# Fitting a helical minibinder to a BetI-type repressor domain

How do you cover a greasy helical surface while satisfying the polar groups scattered through it? That is the problem posed by this target, the C-terminal domain of a BetI-type transcriptional repressor from Actinomycetes. Leucines, valines and alanines call for close packing, while a histidine and several arginines invite polar partners.

Target sequence: MAAALDTISGETVRDAAGHTVAVDELLRCVVQAWSEVLRNDEVRGPAAEGFEKVRASIADALRRGRAAGAVPAAVDPDRGARVVMGLLHGFLLQRVAFGLTDTTGFADDLRAGLIL

Starting binder, 93 residues with two helices at the interface: RRRRRRRRRRLRRRLRRTKKSKLDALLVFIIIAAMLWDFLLAIFVFDKGGGGGDDDDDDDDDKDDEESMKKALKRIIDKLIKLFKLLEEALDQ

Folding the sequences together gives this model.
Amino acid sequence: MAAALDTISGETVRDAAGHTVAVDELLRCVVQAWSEVLRNDEVRGPAAEGFEKVRASIADALRRGRAAGAVPAAVDPDRGARVVMGLLHGFLLQRVAFGLTDTTGFADDLRAGLIL
Amino acid sequence: RRRRRRRRRRLRRRLRRTKKSKLDALLVFIIIAAMLWDFLLAIFVFDKGGGGGDDDDDDDDDKDDEESMKKALKRIIDKLIKLFKLLEEALDQ
Repeated sequence: MAAALDTISGETVRDAAGHTVAVDELLRCVVQAWSEVLRNDEVRGPAAEGFEKVRASIADALRRGRAAGAVPAAVDPDRGARVVMGLLHGFLLQRVAFGLTDTTGFADDLRAGLIL
Repeated sequence: RRRRRRRRRRLRRRLRRTKKSKLDALLVFIIIAAMLWDFLLAIFVFDKGGGGGDDDDDDDDDKDDEESMKKALKRIIDKLIKLFKLLEEALDQ
């Protein structure tokens, strides 16, 4: 877990020319892409298809985790997948819009949200 | 008798710790999956959103910046895919 968070939370990614691109610049592009989904019907359809594939993949992972006893039995994997995605996108938006970058306890908060 | 209860408590703690570790790996998997989607969406929008119909000799600077951003997105996606596969193997154990 820590290594993946460090990779994602890393502040720099190198481009092809060796120049450093700040992760926050990439995250701003993500937010702008979601804005385009709202404004462009040609983008919305394919985006919805891709979103559902990711949600289903996460739901399958939650379902396997529940069967293995790692995810509580009360968690609905299909709905829980969207809840976790919503929490992540909310954090992304707060980071991009308001500079709220503290990830301390975020994994613990995700666990608490799933149990609730 | 008391020794057996302590052994059972140690086993329960070990099992609980293993379940917590698997939940942690699952949450990281979910984070990576959601971020991969977000970065792929950004690349998709770049390919669609800019293509108004004048793509031959517009601004070379804008074109270079957009291409540089796409390459950075692809690199972080590659790293996330590698982590995703490692986590998938760990979750299947």

No experiment backs what follows: every structure and binding outcome is a prediction. Each step is compared with the incumbent, the best design so far.

## 1. What happens with L41W and A72G?

Binder Leu41 rests against target Ala33, Trp34 and Val37, and binder Ala72 against target Val21 and Leu26. The predicted effect is negative, so the starting design stays. The variant cannot be placed reliably, leaving no contacts to interpret. Tryptophan may crowd its site, or glycine may loosen the second helix.

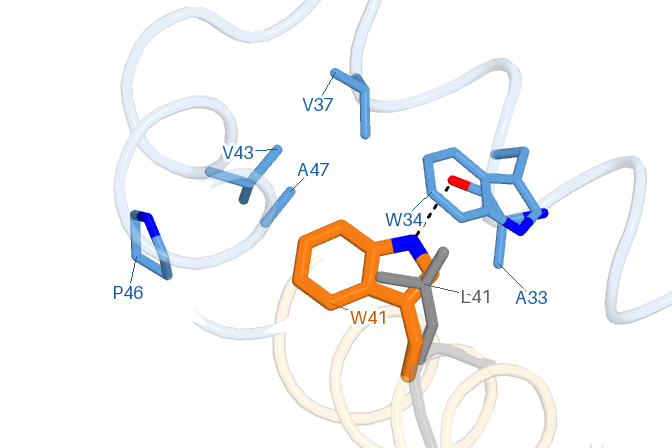
L41W near target Ala33, Trp34 and Val37, with the old side chain gray, the new one orange and target residues blue. In every panel, a dashed line is a polar contact in that particular model; the discussion ignores those that don't recur across predictions.

## 2. How do L27Y, W37I and V45Y fare?

Binder Leu27 touches target Met1 and Arg111, while binder Val45 meets Ala33 and Glu36. Binder Trp37 lies among the target's Trp34, Ala47, Gly50, Phe51 and Val54. The result is a large predicted loss, and the changes are dropped. No dependable pose emerges. Isoleucine may underfill the broad site that held a ring, and either tyrosine may be too bulky.

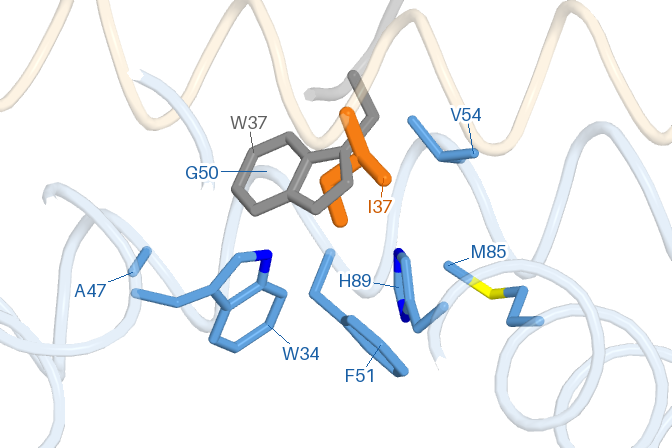
W37I among target Trp34, Ala47, Gly50, Phe51 and Val54.

## 3. What do the serines of L26S and K48S do?

Binder Leu26 contacts target Ala61 and Leu62, whereas binder Lys48 only grazes target Val43. The pair is predicted to impair binding and is discarded. The binder's position becomes uncertain. Serine at 26 may offer too little hydrocarbon for this nonpolar patch, though the lysine's removal could also matter.

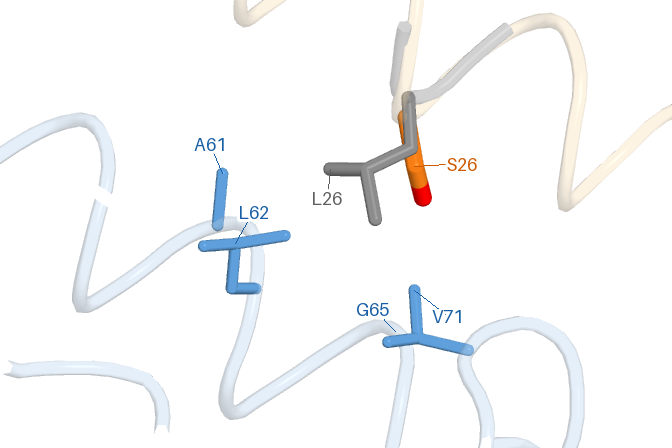
L26S beside target Ala61 and Leu62.

## 4. Where do L26I and I30E lead?

Binder Leu26 and Ile30 share target Leu62, with Ile30 also reaching Ile58 and Val84. This combination is predicted to be deleterious, and the incumbent holds. Binder Ile26 retains only target Ala61, while Glu30 keeps the isoleucine's neighbors. The likely cost is a carboxylate stripped of water among hydrocarbons: the contacts survive, but their chemistry is mismatched.

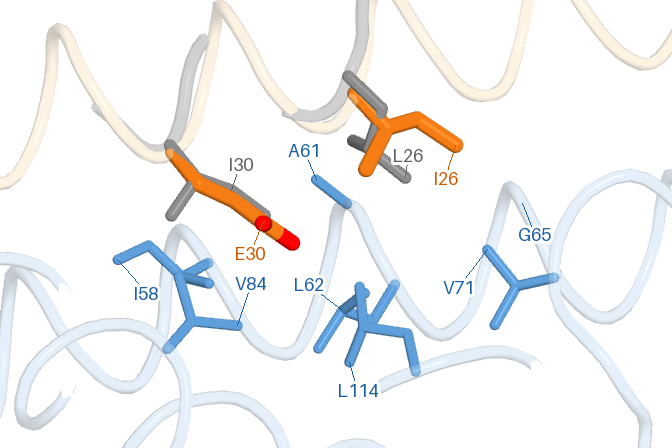
I30E and L26I near target Ile58, Ala61, Leu62 and Val84.

## 5. What comes of K19P and F39Y?

Binder Lys19 touches the target's loop at Gly69, and binder Phe39 covers target Leu26, Leu27 and Val30. The pair is predicted to be neutral and is not adopted. Proline has no lasting contact, while tyrosine keeps the phenylalanine's partners. The preserved ring probably does the same job, with room for a hydroxyl.

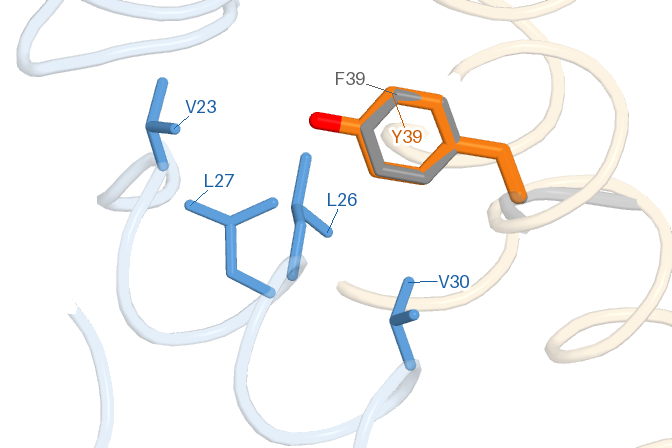
F39Y against target Leu26, Leu27 and Val30.

## 6. How does the site respond to L27F and F46D?

Binder Leu27 sits by target Met1 and Arg111, and binder Phe46 leans on target Cys29. The predicted effect is strongly negative, so neither is kept. The complex has no trustworthy arrangement. As in step 2, a ring at 27 may not fit, but exchanging a hydrophobic contact for aspartate is an equally plausible cause.

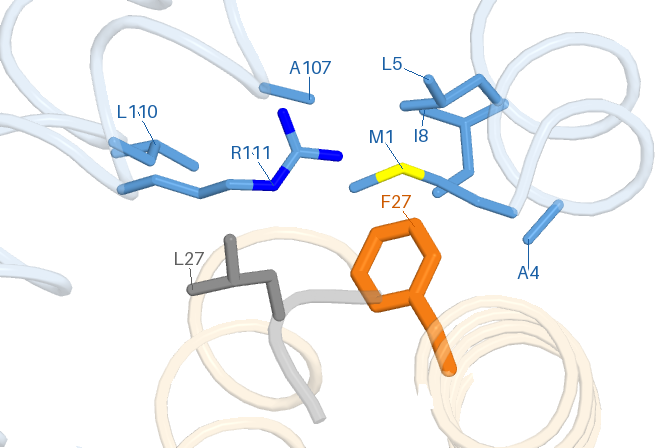
L27F overlaid on the earlier pose, near target Met1, Leu110 and Arg111.

## 7. What follows from L26V and M35R?

Binder Leu26 spans target Ala61 and Leu62, while binder Met35 brushes target Ile8. These changes are predicted to improve binding, and the variant becomes the incumbent. Valine keeps Ala61, and arginine settles against Ile8, presumably through its hydrocarbon stem. Elsewhere, binder Lys79 gains a salt bridge to target Glu11, and binder Leu23 and Val28 reach target Ala70 and Ala4, respectively. A small reseating of the binder may explain the benefit, which cannot be assigned to either change alone.

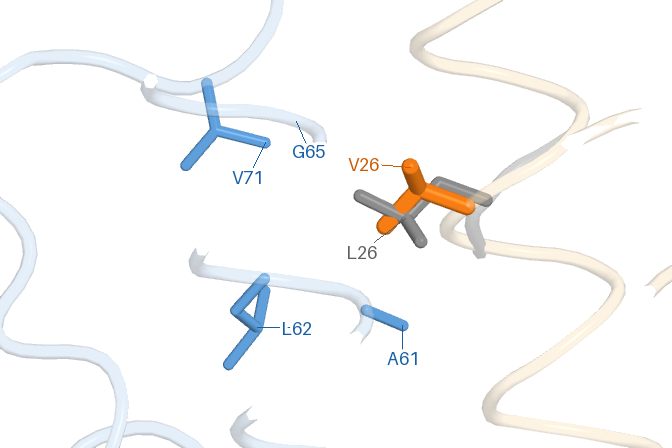
L26V beside target Ala61 and Leu62.

## 8. What about K22I and A33F?

Binder Lys22 lies along target Ala68 and Ala70, and binder Ala33 faces target Ile58. A large predicted loss follows, leaving the incumbent in place. No pose is credible enough to inspect. A phenyl ring where a methyl group already reaches the target could wedge the helices apart, although isoleucine at 22 may contribute.

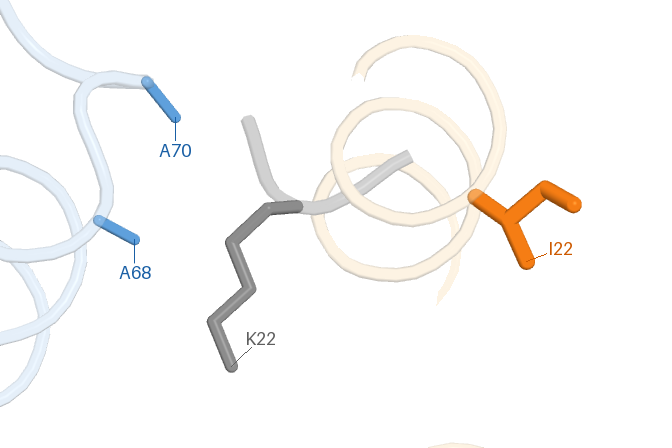
K22I overlaid on the earlier pose, beside target Ala68 and Ala70.

## 9. How do A72L and L73R play out?

Binder Ala72 nestles against target Val13, Val21 and Leu26, and binder Leu73 shares that leucine. The changes are predicted to impair binding and are set aside. Neither new residue holds a steady contact. Binder Met69 also loses target Val21 and Glu25, while binder Leu87 and Leu91 pick up Ala61 and Arg64, respectively. Extra bulk or charge may tilt this end of the second helix away.

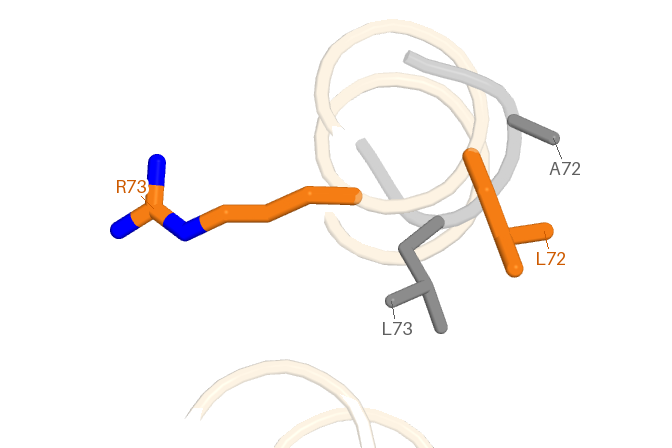
A72L and L73R, with the old binder overlaid on the new pose and no target residue near enough to draw.

## 10. What is the effect of W37F and M69L?

Binder Trp37 occupies the site between target Trp34 and Phe51, while binder Met69 touches target Val21, Glu25, Leu26 and Cys29. The outcome is a predicted gain, and both changes carry forward. Phenylalanine gives up Ala47 but retains the target's Trp34, Gly50, Phe51 and Val54. Leucine only skims the methionine's partners, and binder Phe29 gains target Ser57. The smaller ring may seat more comfortably, but the contacts do not clearly explain the gain.

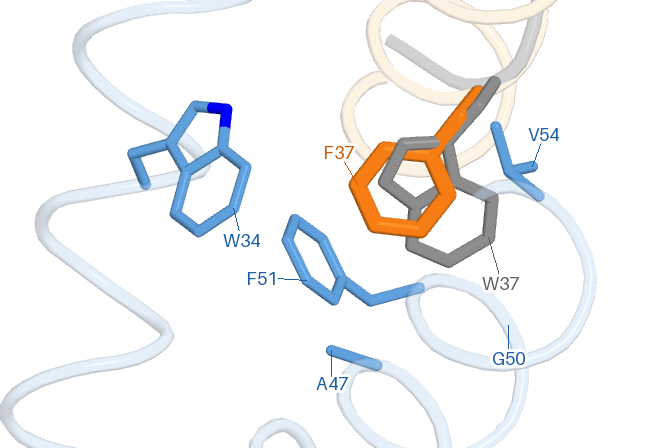
W37F among target Trp34, Gly50, Phe51 and Val54.

## 11. What do A25S, A34D and F46K bring?

Binder Ala25 lightly touches target Met1, binder Ala34 just reaches target Val54 and Leu88, and binder Phe46 contacts target Cys29. The trio is predicted to be strongly deleterious and is dropped. The binder has no reliable placement. Aspartate at 34 would face hydrocarbons, a likely penalty. Position 46 has now carried both charges in large predicted losses, though never alone.

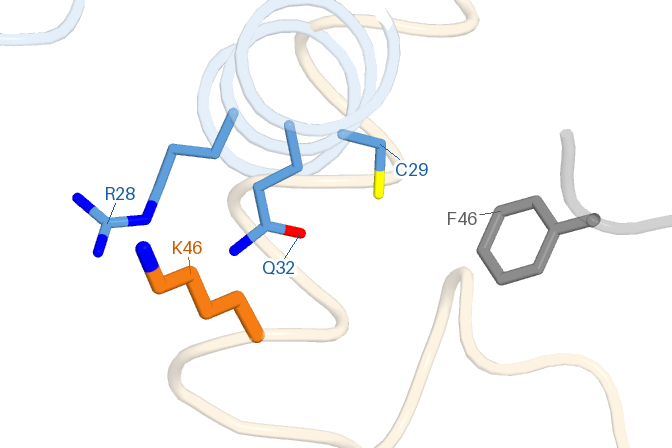
F46K overlaid on the earlier pose, near target Arg28, Cys29 and Gln32.

## 12. Where do K48R and L73S take the design?

Binder Lys48 grazes target Val43, and binder Leu73 presses against target Leu26. The predicted effect is sharply negative, so the incumbent stays. Arginine forms a salt bridge with target Glu42, but serine hardly reaches the leucine, which binder Ile76 now touches. Lost hydrophobic cover probably outweighs the new ion pair, consistent with step 9, which also makes position 73 polar.

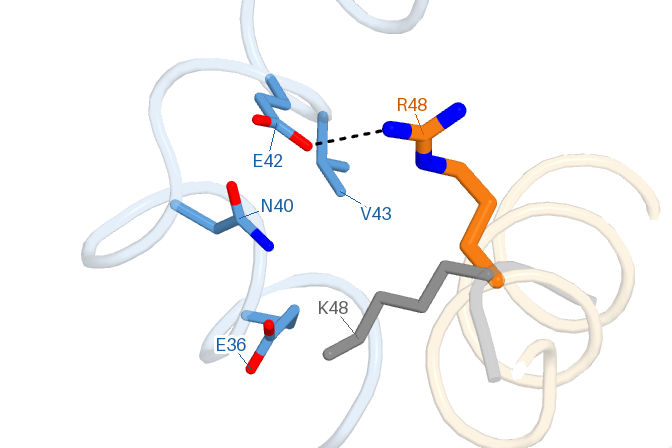
K48R near target Glu36, Glu42 and Val43.

## 13. What happens with the tryptophans of F39W and L41W?

Binder Phe39 covers target Leu26, Leu27 and Val30, while binder Leu41 meets target Ala33, Trp34 and Val37. The pair is predicted to impair binding severely and is discarded. The pose is unresolved. L41W also accompanies a predicted loss in step 1, suggesting limited room there, and the larger ring at 39 may add crowding.

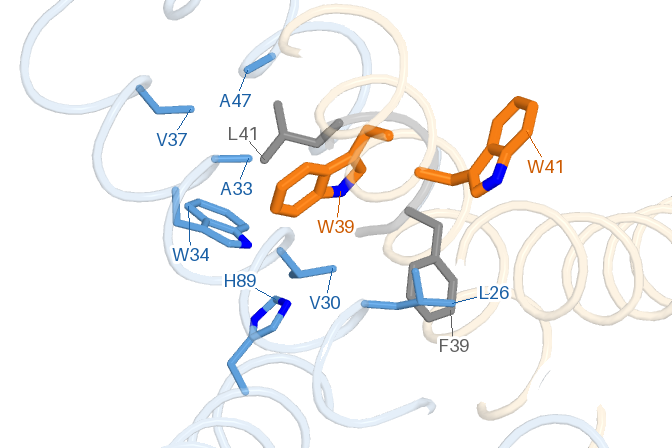
F39W and L41W overlaid on the earlier pose, near target Leu26, Val30, Trp34 and Val37.

## 14. How do L23F, K48R and E88D combine?

Binder Leu23 touches target Ala70 and Arg111. Binder Lys48 and Glu88 make only glancing contact with target Val43 and Arg64, respectively. The set is predicted to be beneficial and becomes the incumbent. Phenylalanine keeps the leucine's partners and adds target Val71 and Leu110. Binder Arg48 forms a salt bridge with target Glu42, and binder Asp88 with target Arg64. Broader packing and these ion pairs plausibly outweigh binder Lys20 approaching the like-charged target Arg111. The return of K48R also points to L73S as the likelier problem in step 12.

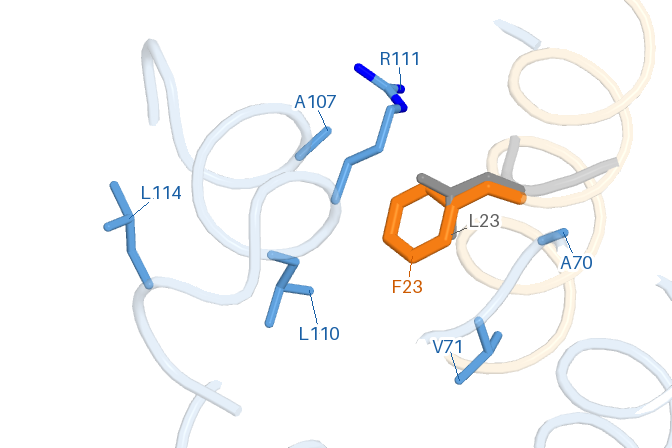
L23F among target Ala70, Val71, Leu110 and Arg111.

## 15. What results from F39L and L80N?

Binder Phe39 lies over target Leu26, Leu27 and Val30, and binder Leu80 contacts target Ile8. This is a predicted loss, and the incumbent remains. Leucine at 39 only brushes Val30, and asparagine makes no lasting contact. Both changes thin the hydrophobic packing, probably more than binder Leu69 makes up by settling onto target Leu26 and Cys29.

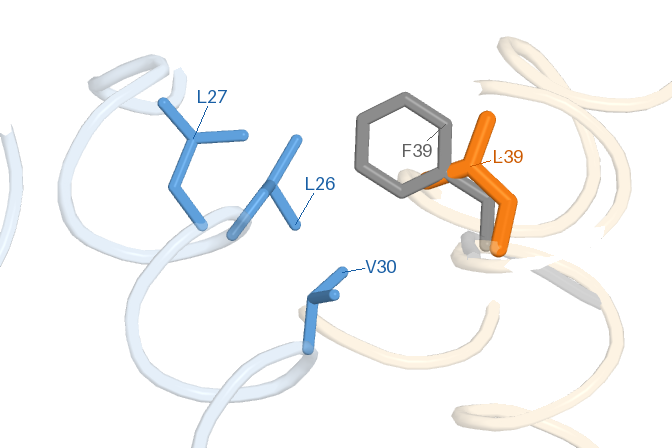
F39L near target Leu26, Leu27 and Val30.

## 16. What do K71S and L91I do?

Binder Lys71 rests on target Ala16, and binder Leu91 on target Ala61 and Arg64. The predicted effect is neutral, so the incumbent is retained. Serine adds a hydrogen bond to the Ala16 backbone, while isoleucine keeps Arg64 but loses Ala61. These small differences may simply cancel.

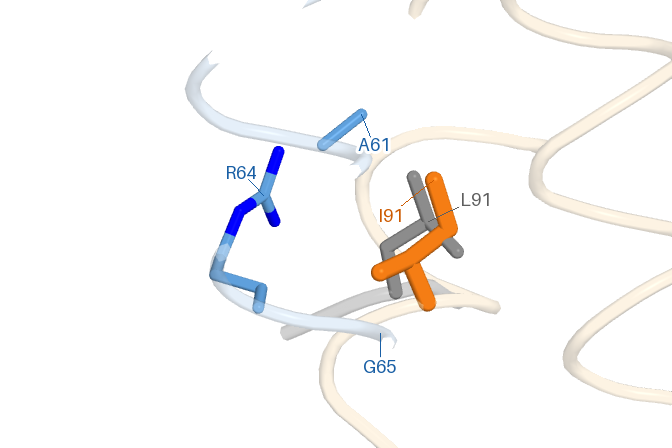
L91I beside target Ala61 and Arg64.

## What this target wants

The best design comes from step 14 and carries L23F, L26V, M35R, W37F, K48R, M69L and E88D. Its modelled interface is confident, and it represents a large predicted gain over the start.

Final sequence: RRRRRRRRRRLRRRLRRTKKSKFDAVLVFIIIAARLFDFLLAIFVFDRGGGGGDDDDDDDDDKDDEESLKKALKRIIDKLIKLFKLLDEALDQ

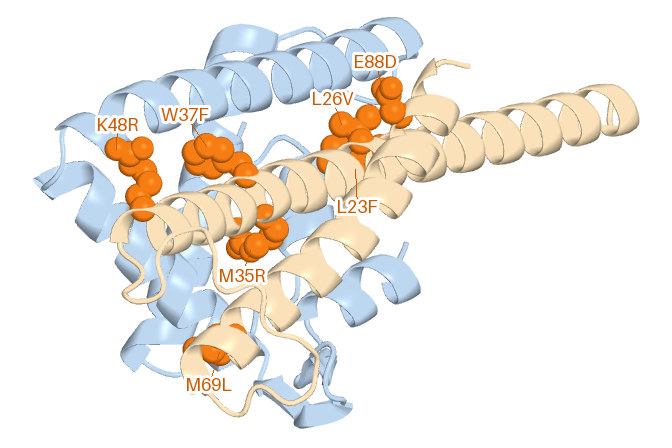
The final complex, with the target pale blue, the binder pale orange and changed side chains as orange spheres.

The predictions favor a closely fitted hydrophobic face on the binder's first helix: phenylalanine at 23 and 37, phenylalanine or tyrosine at 39, and aliphatic side chains at 27, 30 and 41. On the second helix, they favor alanine at 72 and leucine at 73, over target Val21 and Leu26, with leucine at 80 against target Ile8.

Polar groups are favored where they have partners. Binder Asp38, never varied, hydrogen-bonds to target Trp34 and His89. Binder Asp24 pairs with target Arg111, binder Arg48 with target Glu42, and binder Asp88 and Asp92 with target Arg64.

The predictions disfavor large rings at binder positions 27, 33 and 41, charges at 30, 34 and 46, and polar residues at 73 and 80. Because every step combines changes, each of these single-position preferences remains an inference.